Design review of a nanobody against benzil reductase

The target is benzil reductase ((S)-benzoin forming): MIPLRRILIWISGASAGLGAALAATIPFENAELVDISRRGGTPGAQHVAADLADPESWPLVDKDFRQRIEAGDPELVVFIHNAGTLTPLGSADRVDTQQYTRNVLLNSAAALVLGHSFLSALSGRNCEQHLIMVSSGAAMRPHEGEASYCAAKAGIDQWVRTVGLEQRHRSPGCRVISVSPGSIDTDMQAELRASSPDEVPVSQRFREMEALGQLAKPEIVARTIWSLLDRDLETGAVLHIRDVT

The starting nanobody: QVQLQESGGGLVQAGGSLRLSCAASGRTSSIKAMGWFRQAPGKEREFVATITFLLDTTYYTDSVKGRFTISRDNAKNTVYLQMNSLKPDDTAVYYCAAKESKWGSFLLPESYDYWGQGTQVTVSS

The predicted pose of the binder on its target:
């Protein structure tokens, strides 16, 4: 008889959009789910109240990783870093400085620091370990009006490649991957479609996609992301969800 | 330590069916996947099918897709390979394998830590 498995899952930004769909589609019964977000509200989740644009909140996340991992003897540990923001949209020379600084801290710095904290908390532990960074097509192609977002996602992808090289030499090691989920029907996508095409030209492309019914359902994308835990992927892989077959 | 016991091999006419079983015993809680490999005379051991234990994801080599089905029993340290529409080219010794390592491909024999003795499958024309 196989003993009951203790499964720990952290999802950043689990209360809306893809994050909520990920939380709702966990493929394990009785997993312990932690939402890392400002406000919480994810059904069945414990909550780490953290504004990831504020570096003073990052130690709270670090502490939660360490305490839950140390308090039990988990068999499976998963962190999906999904939190992000498009605010502010606009040319890099014309956006509000304070909003832009928060964007850089949230999208770029927090991702790398939380990734570091998660990996550090697992050092020397023998559990099965997964880190999934939610990326974007913006990592590979420039989008006017999204300069800091594009830079953040490109940085995440390269961080994943680098850390993957390091982790494949560990015993145990963490499988670290980056996945671009494609164009998903969410409120964030709707906000992007509502922006001016003069400042954010991709908004027109996404309006056309919406009119053609080409936006993916969050639940379908979430289930595909969960399937990556069992896919024949190497640590450090950077992929788009449509290329996973 | 894990021990693997295969059964179900034999002689069958082309178009026929066989069902292979592989029971795992010993320290089985660390097994990540179990699968089947085959080796025809003078050939290298090749991947046939595997099933993962985390999400029960299945993988098949192209030449057996639609004809072979890998499964496991829900209480289980046993995997099955249902082989339908058998062809003479399926003739080989079939080996059960179990993967404990987190690293390496599910499709490569080098990635598997424990092996059975093999069971002969012979498909006559």
């Amino acid at each position: 008889m196989i003993p009951l498995r203790r499964i720990l899952i952290w999802i950043s930004g689990a209360s809306a959009g893809l994050g909520a769909a990920l939380a709702a589609t966990i493929p394990f019964e009785n997993a312990e789910l932690v939402d890392i977000s400002r406000r919480g509200g994810t059904p069945g989740a414990q909550h780490v109240a953290a504004d990831l644009a504020d570096p003073e909140s990052w130690p709270l996340v670090d502490k939660d990783f360490r305490q839950r991992i140390e308090a039990g003897d988990p068999e499976l540990v998963v962190f999906i870093h999904n939190a992000g923001t498009l605010t502010p949209l606009g040319s890099a020379d014309r956006v509000d400085t304070q909003q832009y600084t928060r964007n850089v801290l949230l999208n770029s710095a927090a991702a790398l620091v939380l990734g570091h904290s998660f990996l550090s908390a697992l050092s020397g532990r023998n559990c099965e370990q997964h880190l999934i960074m939610v990326s974007s097509g913006a990592a590979m192609r420039p989008h006017e009006g999204e300069a800091s977002y594009c830079a953040a996602k490109a940085g995440i992808d390269q961080w994943v490649r680098t850390v993957g090289l390091e982790q494949r030499h560990r015993s145990p090691g963490c499988r670290v991957i980056s996945v671009s989920p494609g164009s998903i029907d969410t409120d964030m996508q709707a906000e992007l479609r509502a922006s001016s095409p003069d400042e954010v030209p991709v908004s027109q492309r996404f309006r056309e996609m919406e009119a053609l019914g080409q936006l993916a359902k969050p639940e379908i994308v979430a289930r595909t992301i969960w399937s990556l835990l069992d896919r024949d992927l190497e640590t450090g892989a950077v992929l788009h969800i449509r290329d996973v077959t | 330590q894990v021990q693997l016991q295969e059964s179900g091999g034999g002689l069958v006419q082309a178009g026929g069916s066989l069902r292979l079983s592989c029971a795992a015993s010993g320290r089985t809680s660390s097994i990540k996947a179990m699968g089947w490999f085959r080796q025809a005379p003078g050939k290298e051991r090749e991947f046939v099918a595997t099933i993962t234990f985390l999400l029960d994801t299945t993988y098949y080599t192209d030449s057996v897709k639609g004809r072979f089905t890998i499964s496991r029993d829900n209480a289980k340290n046993t995997v099955y390979l249902q082989m339908n529409s058998l062809k003479p080219d399926d003739t080989a010794v079939y080996y059960c394998a179990a993967k404990e390592s987190k690293w390496g491909s599910f499709l490569l024999p080098e990635s598997y830590d424990y092996w059975g003795q093999g069971t002969q499958v012979t498909v006559s024309s």

The site centers on target D230, in a helix, and D232, in the following loop. Binder CDR2 residues T52, L55 and Y59 hydrogen-bond to D230, while Y59 and CDR3 residues S105 and F106 bond to D232. Binder L54 and L55 cover a nonpolar patch formed by target P27, F28 and L229, and binder W103 lies against target G173 and T235.

Numbering is sequential along each chain rather than by an antibody scheme. Every structure and binding outcome here comes from computation, not experiment. Each round mutates the template, meaning the best design so far.

Round 1. L55->M + Y59->V + F106->M gives a large predicted loss. The variant cannot be placed reliably, so its contacts are unknown. Valine lacks the hydroxyl with which Y59 bonds to the target backbone at D230 and D232, a plausible cost, though any of the mutations could contribute.

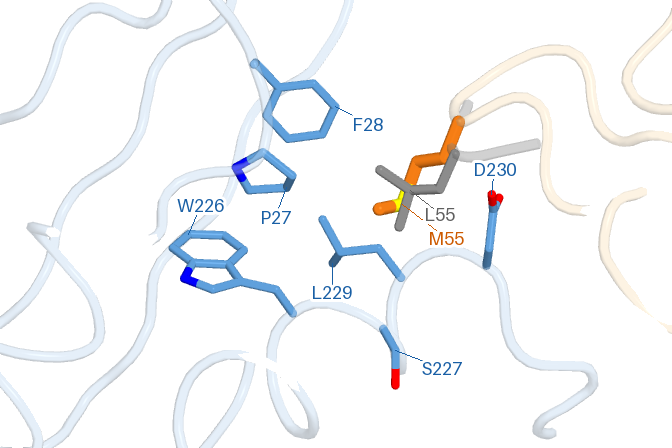
L55->M beside target P27, F28 and D230, with the old side chain gray, the new one orange and target residues blue. Here and below, any dashes link polar atoms that lie close in one sampled model; only those that persist from model to model count as bonds in the text.

Round 2. K102->T is predicted to be helpful and enters the template. The CDR3 lysine only grazes target E128, Q129 and G173, whereas threonine rests on target P172 and hydrogen-bonds to its backbone. Neighboring binder W103 gains packing against target R168 and P172, suggesting that the shorter side chain lets the loop settle closer.

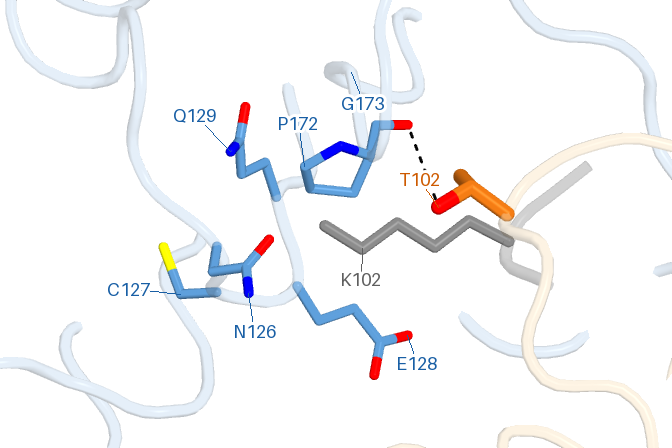
K102->T with target E128, P172 and G173.

Round 3. With L55->M + Y59->M + W103->S, predicted affinity is lower. M55 keeps the leucine's contacts, but M59 loses the bonds to target D230 and D232. Serine gives up the tryptophan's hold on the target surface around R168, G173 and T235. Binder T102 also leaves target P172, and binder K32 loses its salt bridge to target E128. Positions 59 and 103 are the likelier causes.

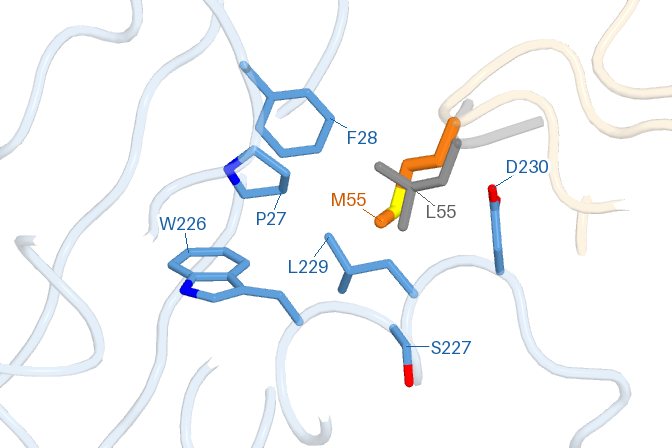
L55->M with target P27, F28 and D230.

Round 4. D56->N + F106->N + L107->N is computed to be strongly unfavorable. No dependable bound arrangement emerges. In the template, D56 and L107 hardly reach the target, while F106 lies against target D232. Replacing that ring with a small polar amide may remove needed packing, but its effect is not isolated.

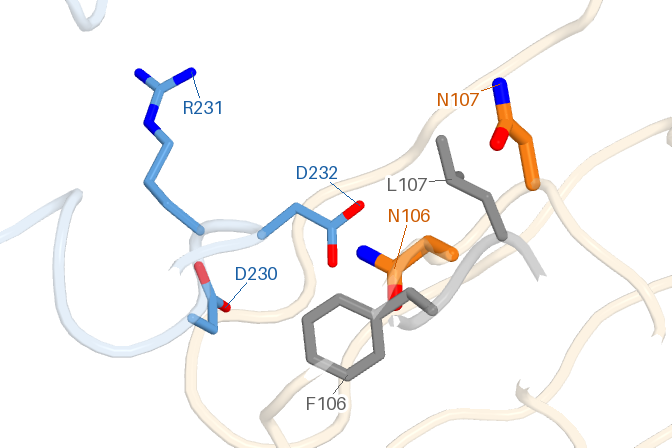
F106->N + L107->N near target D230, R231 and D232.

Round 5. W103->Q + S105->G + L107->I sharply decreases predicted affinity. Glutamine only skims the target surface that tryptophan covers, and glycine has no hydroxyl to bond with target D232. Position 107 stays marginal, and binder T102 loses target P172. The loss probably reflects a general loosening of CDR3.

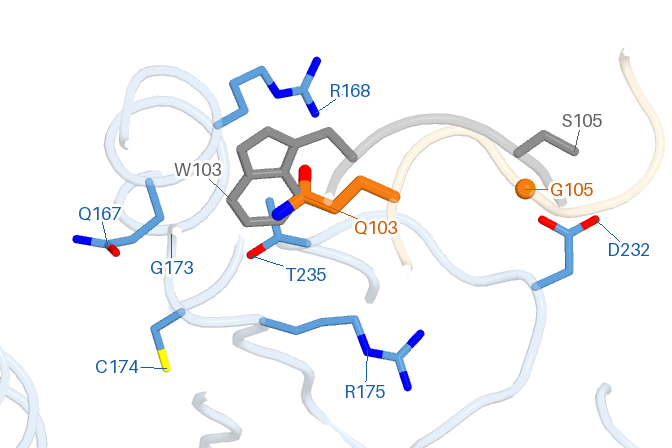
W103->Q + S105->G with target R168, G173, D232 and T235.

Round 6. L54->I alone is predicted to be very harmful. Isoleucine keeps target F28, L229 and D230 but trades L76 for E128. Binder Y59 stops packing against target D232, and contacts from binder T102 and W103 to target P172 are lost. New backbone bonds from binder F53 and I54 to target R5 do not compensate. Branching nearer the backbone may shift how the whole nanobody sits.

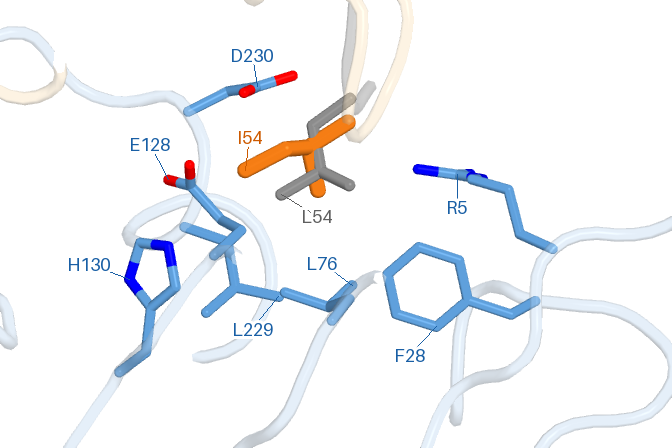
L54->I among target R5, F28, L76, E128 and L229.

Round 7. For T57->I + Y59->W + F106->I, predicted affinity is much lower. The modelled complex is too uncertain to explain why. As in round 1, both aromatic residues beside target D232 change together, and tryptophan may be unable to reproduce the tyrosine's hydrogen-bond geometry.

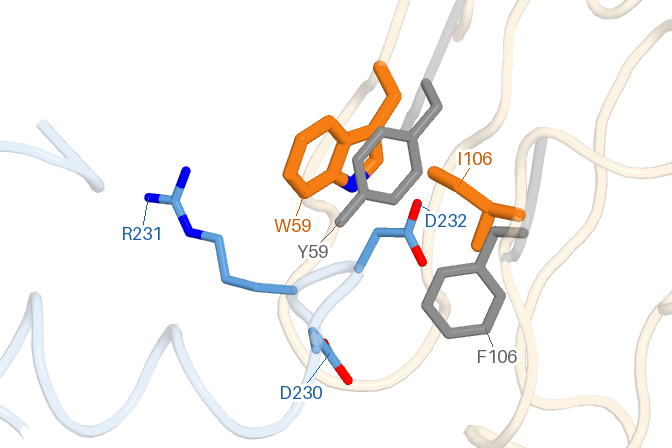
Y59->W + F106->I beside target D230, R231 and D232.

Round 8. D56->G + W103->L + G104->D brings a predicted gain, and all three mutations join the template. Leucine gives up the tryptophan's bonds to target R168 and R170, but adds packing against C174 and R175 and a backbone-to-backbone bond with T235. Binder T102 moves from target P172 to a bond with R175, and binder T57 bonds to target D230. G56 and D104 make little contact. A compact hydrophobe at 103 plausibly seats CDR3 better, although moving glycines could also reshape the loops.

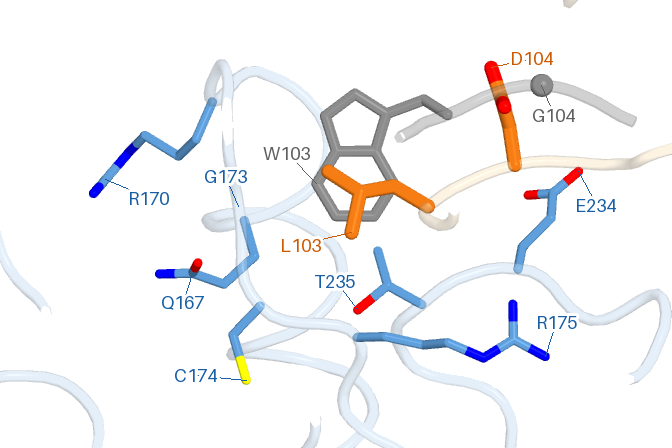
W103->L + G104->D with target C174, R175, E234 and T235.

Round 9. T52->I + Y59->K + S105->D produces a large predicted loss. The variant has no trustworthy placement. Each mutation removes a hydroxyl from a residue that bonds to target D230 or D232, and D105 would put a negative charge beside the latter. Both effects could matter.

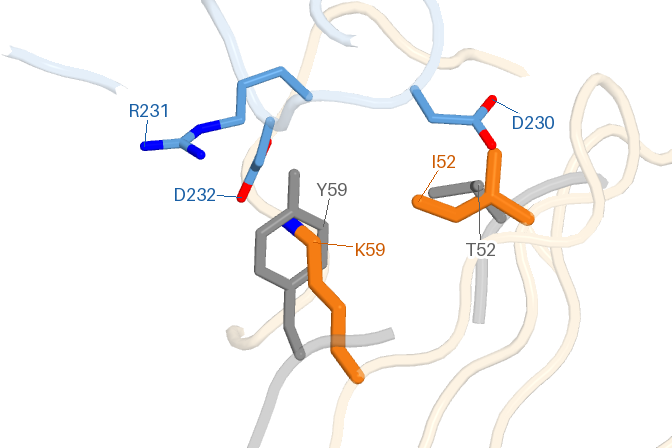
T52->I + Y59->K near target D230, R231 and D232.

Round 10. T52->K + L103->H + S105->K is computed to be unfavorable. K52 forms salt bridges with target E128 and D230, but binder K32 loses its own bridge to E128. K105 lies against target D232 and E234 without the serine's hydrogen bond, and binder Y59 loses its bond to D232. H103 keeps the backbone bond with target T235 but leaves G173, C174 and R175. Complementary charge apparently does not make up for the lost fit.

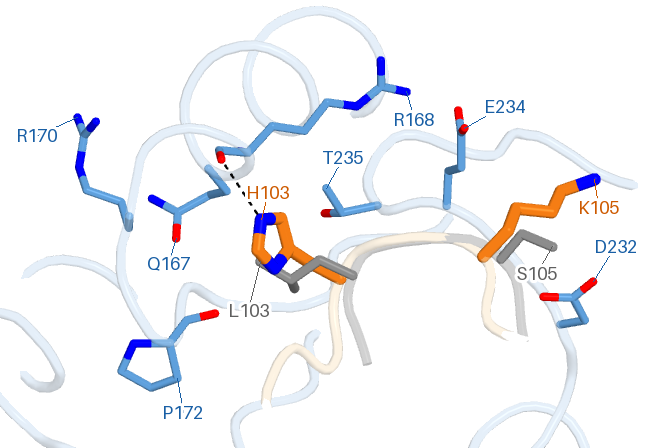
L103->H + S105->K with target R168, P172, D232 and T235.

Round 11. With T102->V + F106->Y + L108->K, predicted affinity increases, and this variant becomes the template. Valine retains the backbone bond to target R175 and adds packing against E128 and R175, whose aliphatic stems can suit a nonpolar neighbor. Y106 makes the same contacts as phenylalanine. K108 only brushes target E234, though their opposite charges may help. Valine shows the clearest contact gain, but the credit cannot be assigned to it alone.

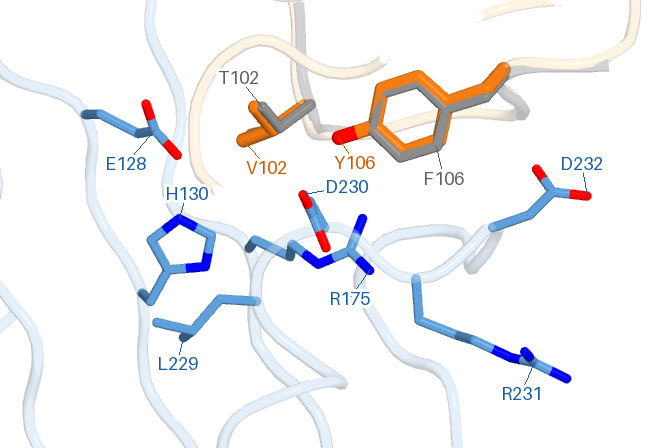
T102->V + F106->Y with target E128, R175, D230 and D232.

Round 12. T52->F is predicted to be severely harmful. No credible complex results. Threonine sits against target D230 and hydrogen-bonds to it, whereas phenylalanine cannot make that bond and probably crowds the site. The lysine of round 10 is accommodated with a smaller predicted loss, perhaps because it is flexible and can pair with the aspartate.

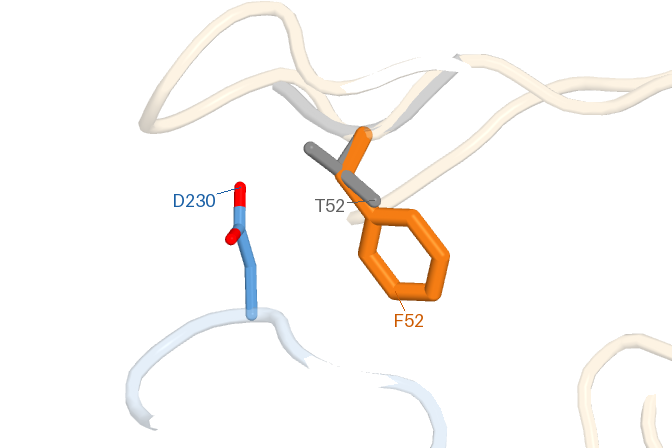
T52->F beside target D230, with the variant overlaid on the template's pose.

Round 13. After Y106->L + L107->F + K108->G, predicted affinity is far lower. L106 keeps its backbone bond and packing at target D232 but no longer reaches D230 or R231. F107 touches D232 as leucine does, and G108 gives up only a marginal contact. This suggests that a broad ring at 106 matters, although glycine may also loosen the loop.

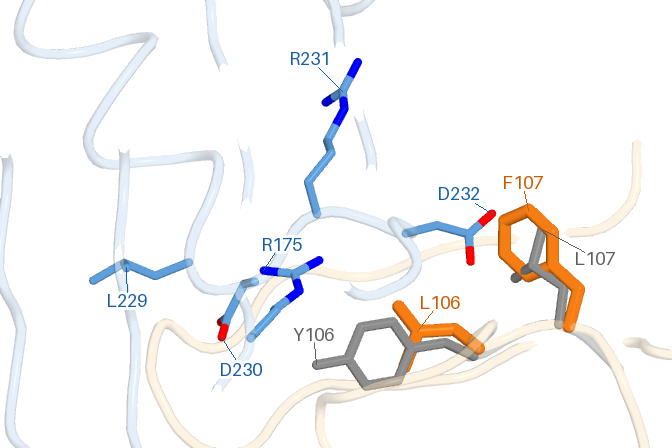
Y106->L + L107->F near target D230, R231 and D232.

Round 14. L103->W + Y106->F + K108->L is computed to be highly unfavorable. Tryptophan keeps the backbone bond with target T235 but exchanges R168 and C174 for P172. F106 preserves the tyrosine's contacts, and L108 has no lasting contact. These modest changes do not readily explain so large a loss. A poorer fit at 103 or the missing charge near target E234 may contribute.

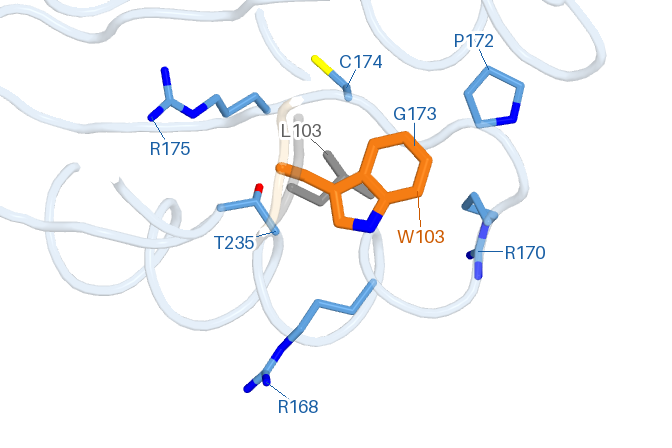
L103->W with target R168, P172, C174, R175 and T235.

The best design is the round 11 template, with predicted affinity far higher than at the start. It carries D56->G + K102->V + W103->L + G104->D + F106->Y + L108->K.

Its sequence: QVQLQESGGGLVQAGGSLRLSCAASGRTSSIKAMGWFRQAPGKEREFVATITFLLGTTYYTDSVKGRFTISRDNAKNTVYLQMNSLKPDDTAVYYCAAKESVLDSYLKPESYDYWGQGTQVTVSS

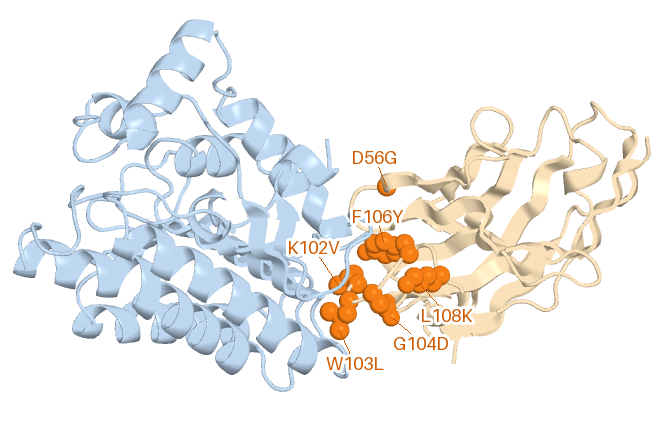
The final complex, with the target pale blue, the binder pale orange and side chains that differ from the start as orange spheres.

The predictions favor a binder that surrounds target D230 and D232 with neutral hydrogen-bonding groups: small hydroxyl side chains at binder 52, 57 and 105, and tyrosine at 59 to reach the target backbone. An aromatic ring at binder 106 covers the same stretch, with L107 alongside. Binder leucines 54 and 55 suit the nonpolar patch around target F28, and binder K32 pairs with target E128. In CDR3, the favored combination has compact hydrophobes, V102 and L103, which pack around target R175 while their backbones bond to R175 and T235, respectively.

The clearest things to avoid, from single mutations, are phenylalanine at binder 52 and isoleucine at 54, and lysine at 102 is also less favored than threonine. Combined mutations argue, less directly, against replacing binder Y59, putting polar residues at 103, removing the ring at 106, or trading the hydroxyls at 52 and 105 for charges, even ones that complement this acidic site.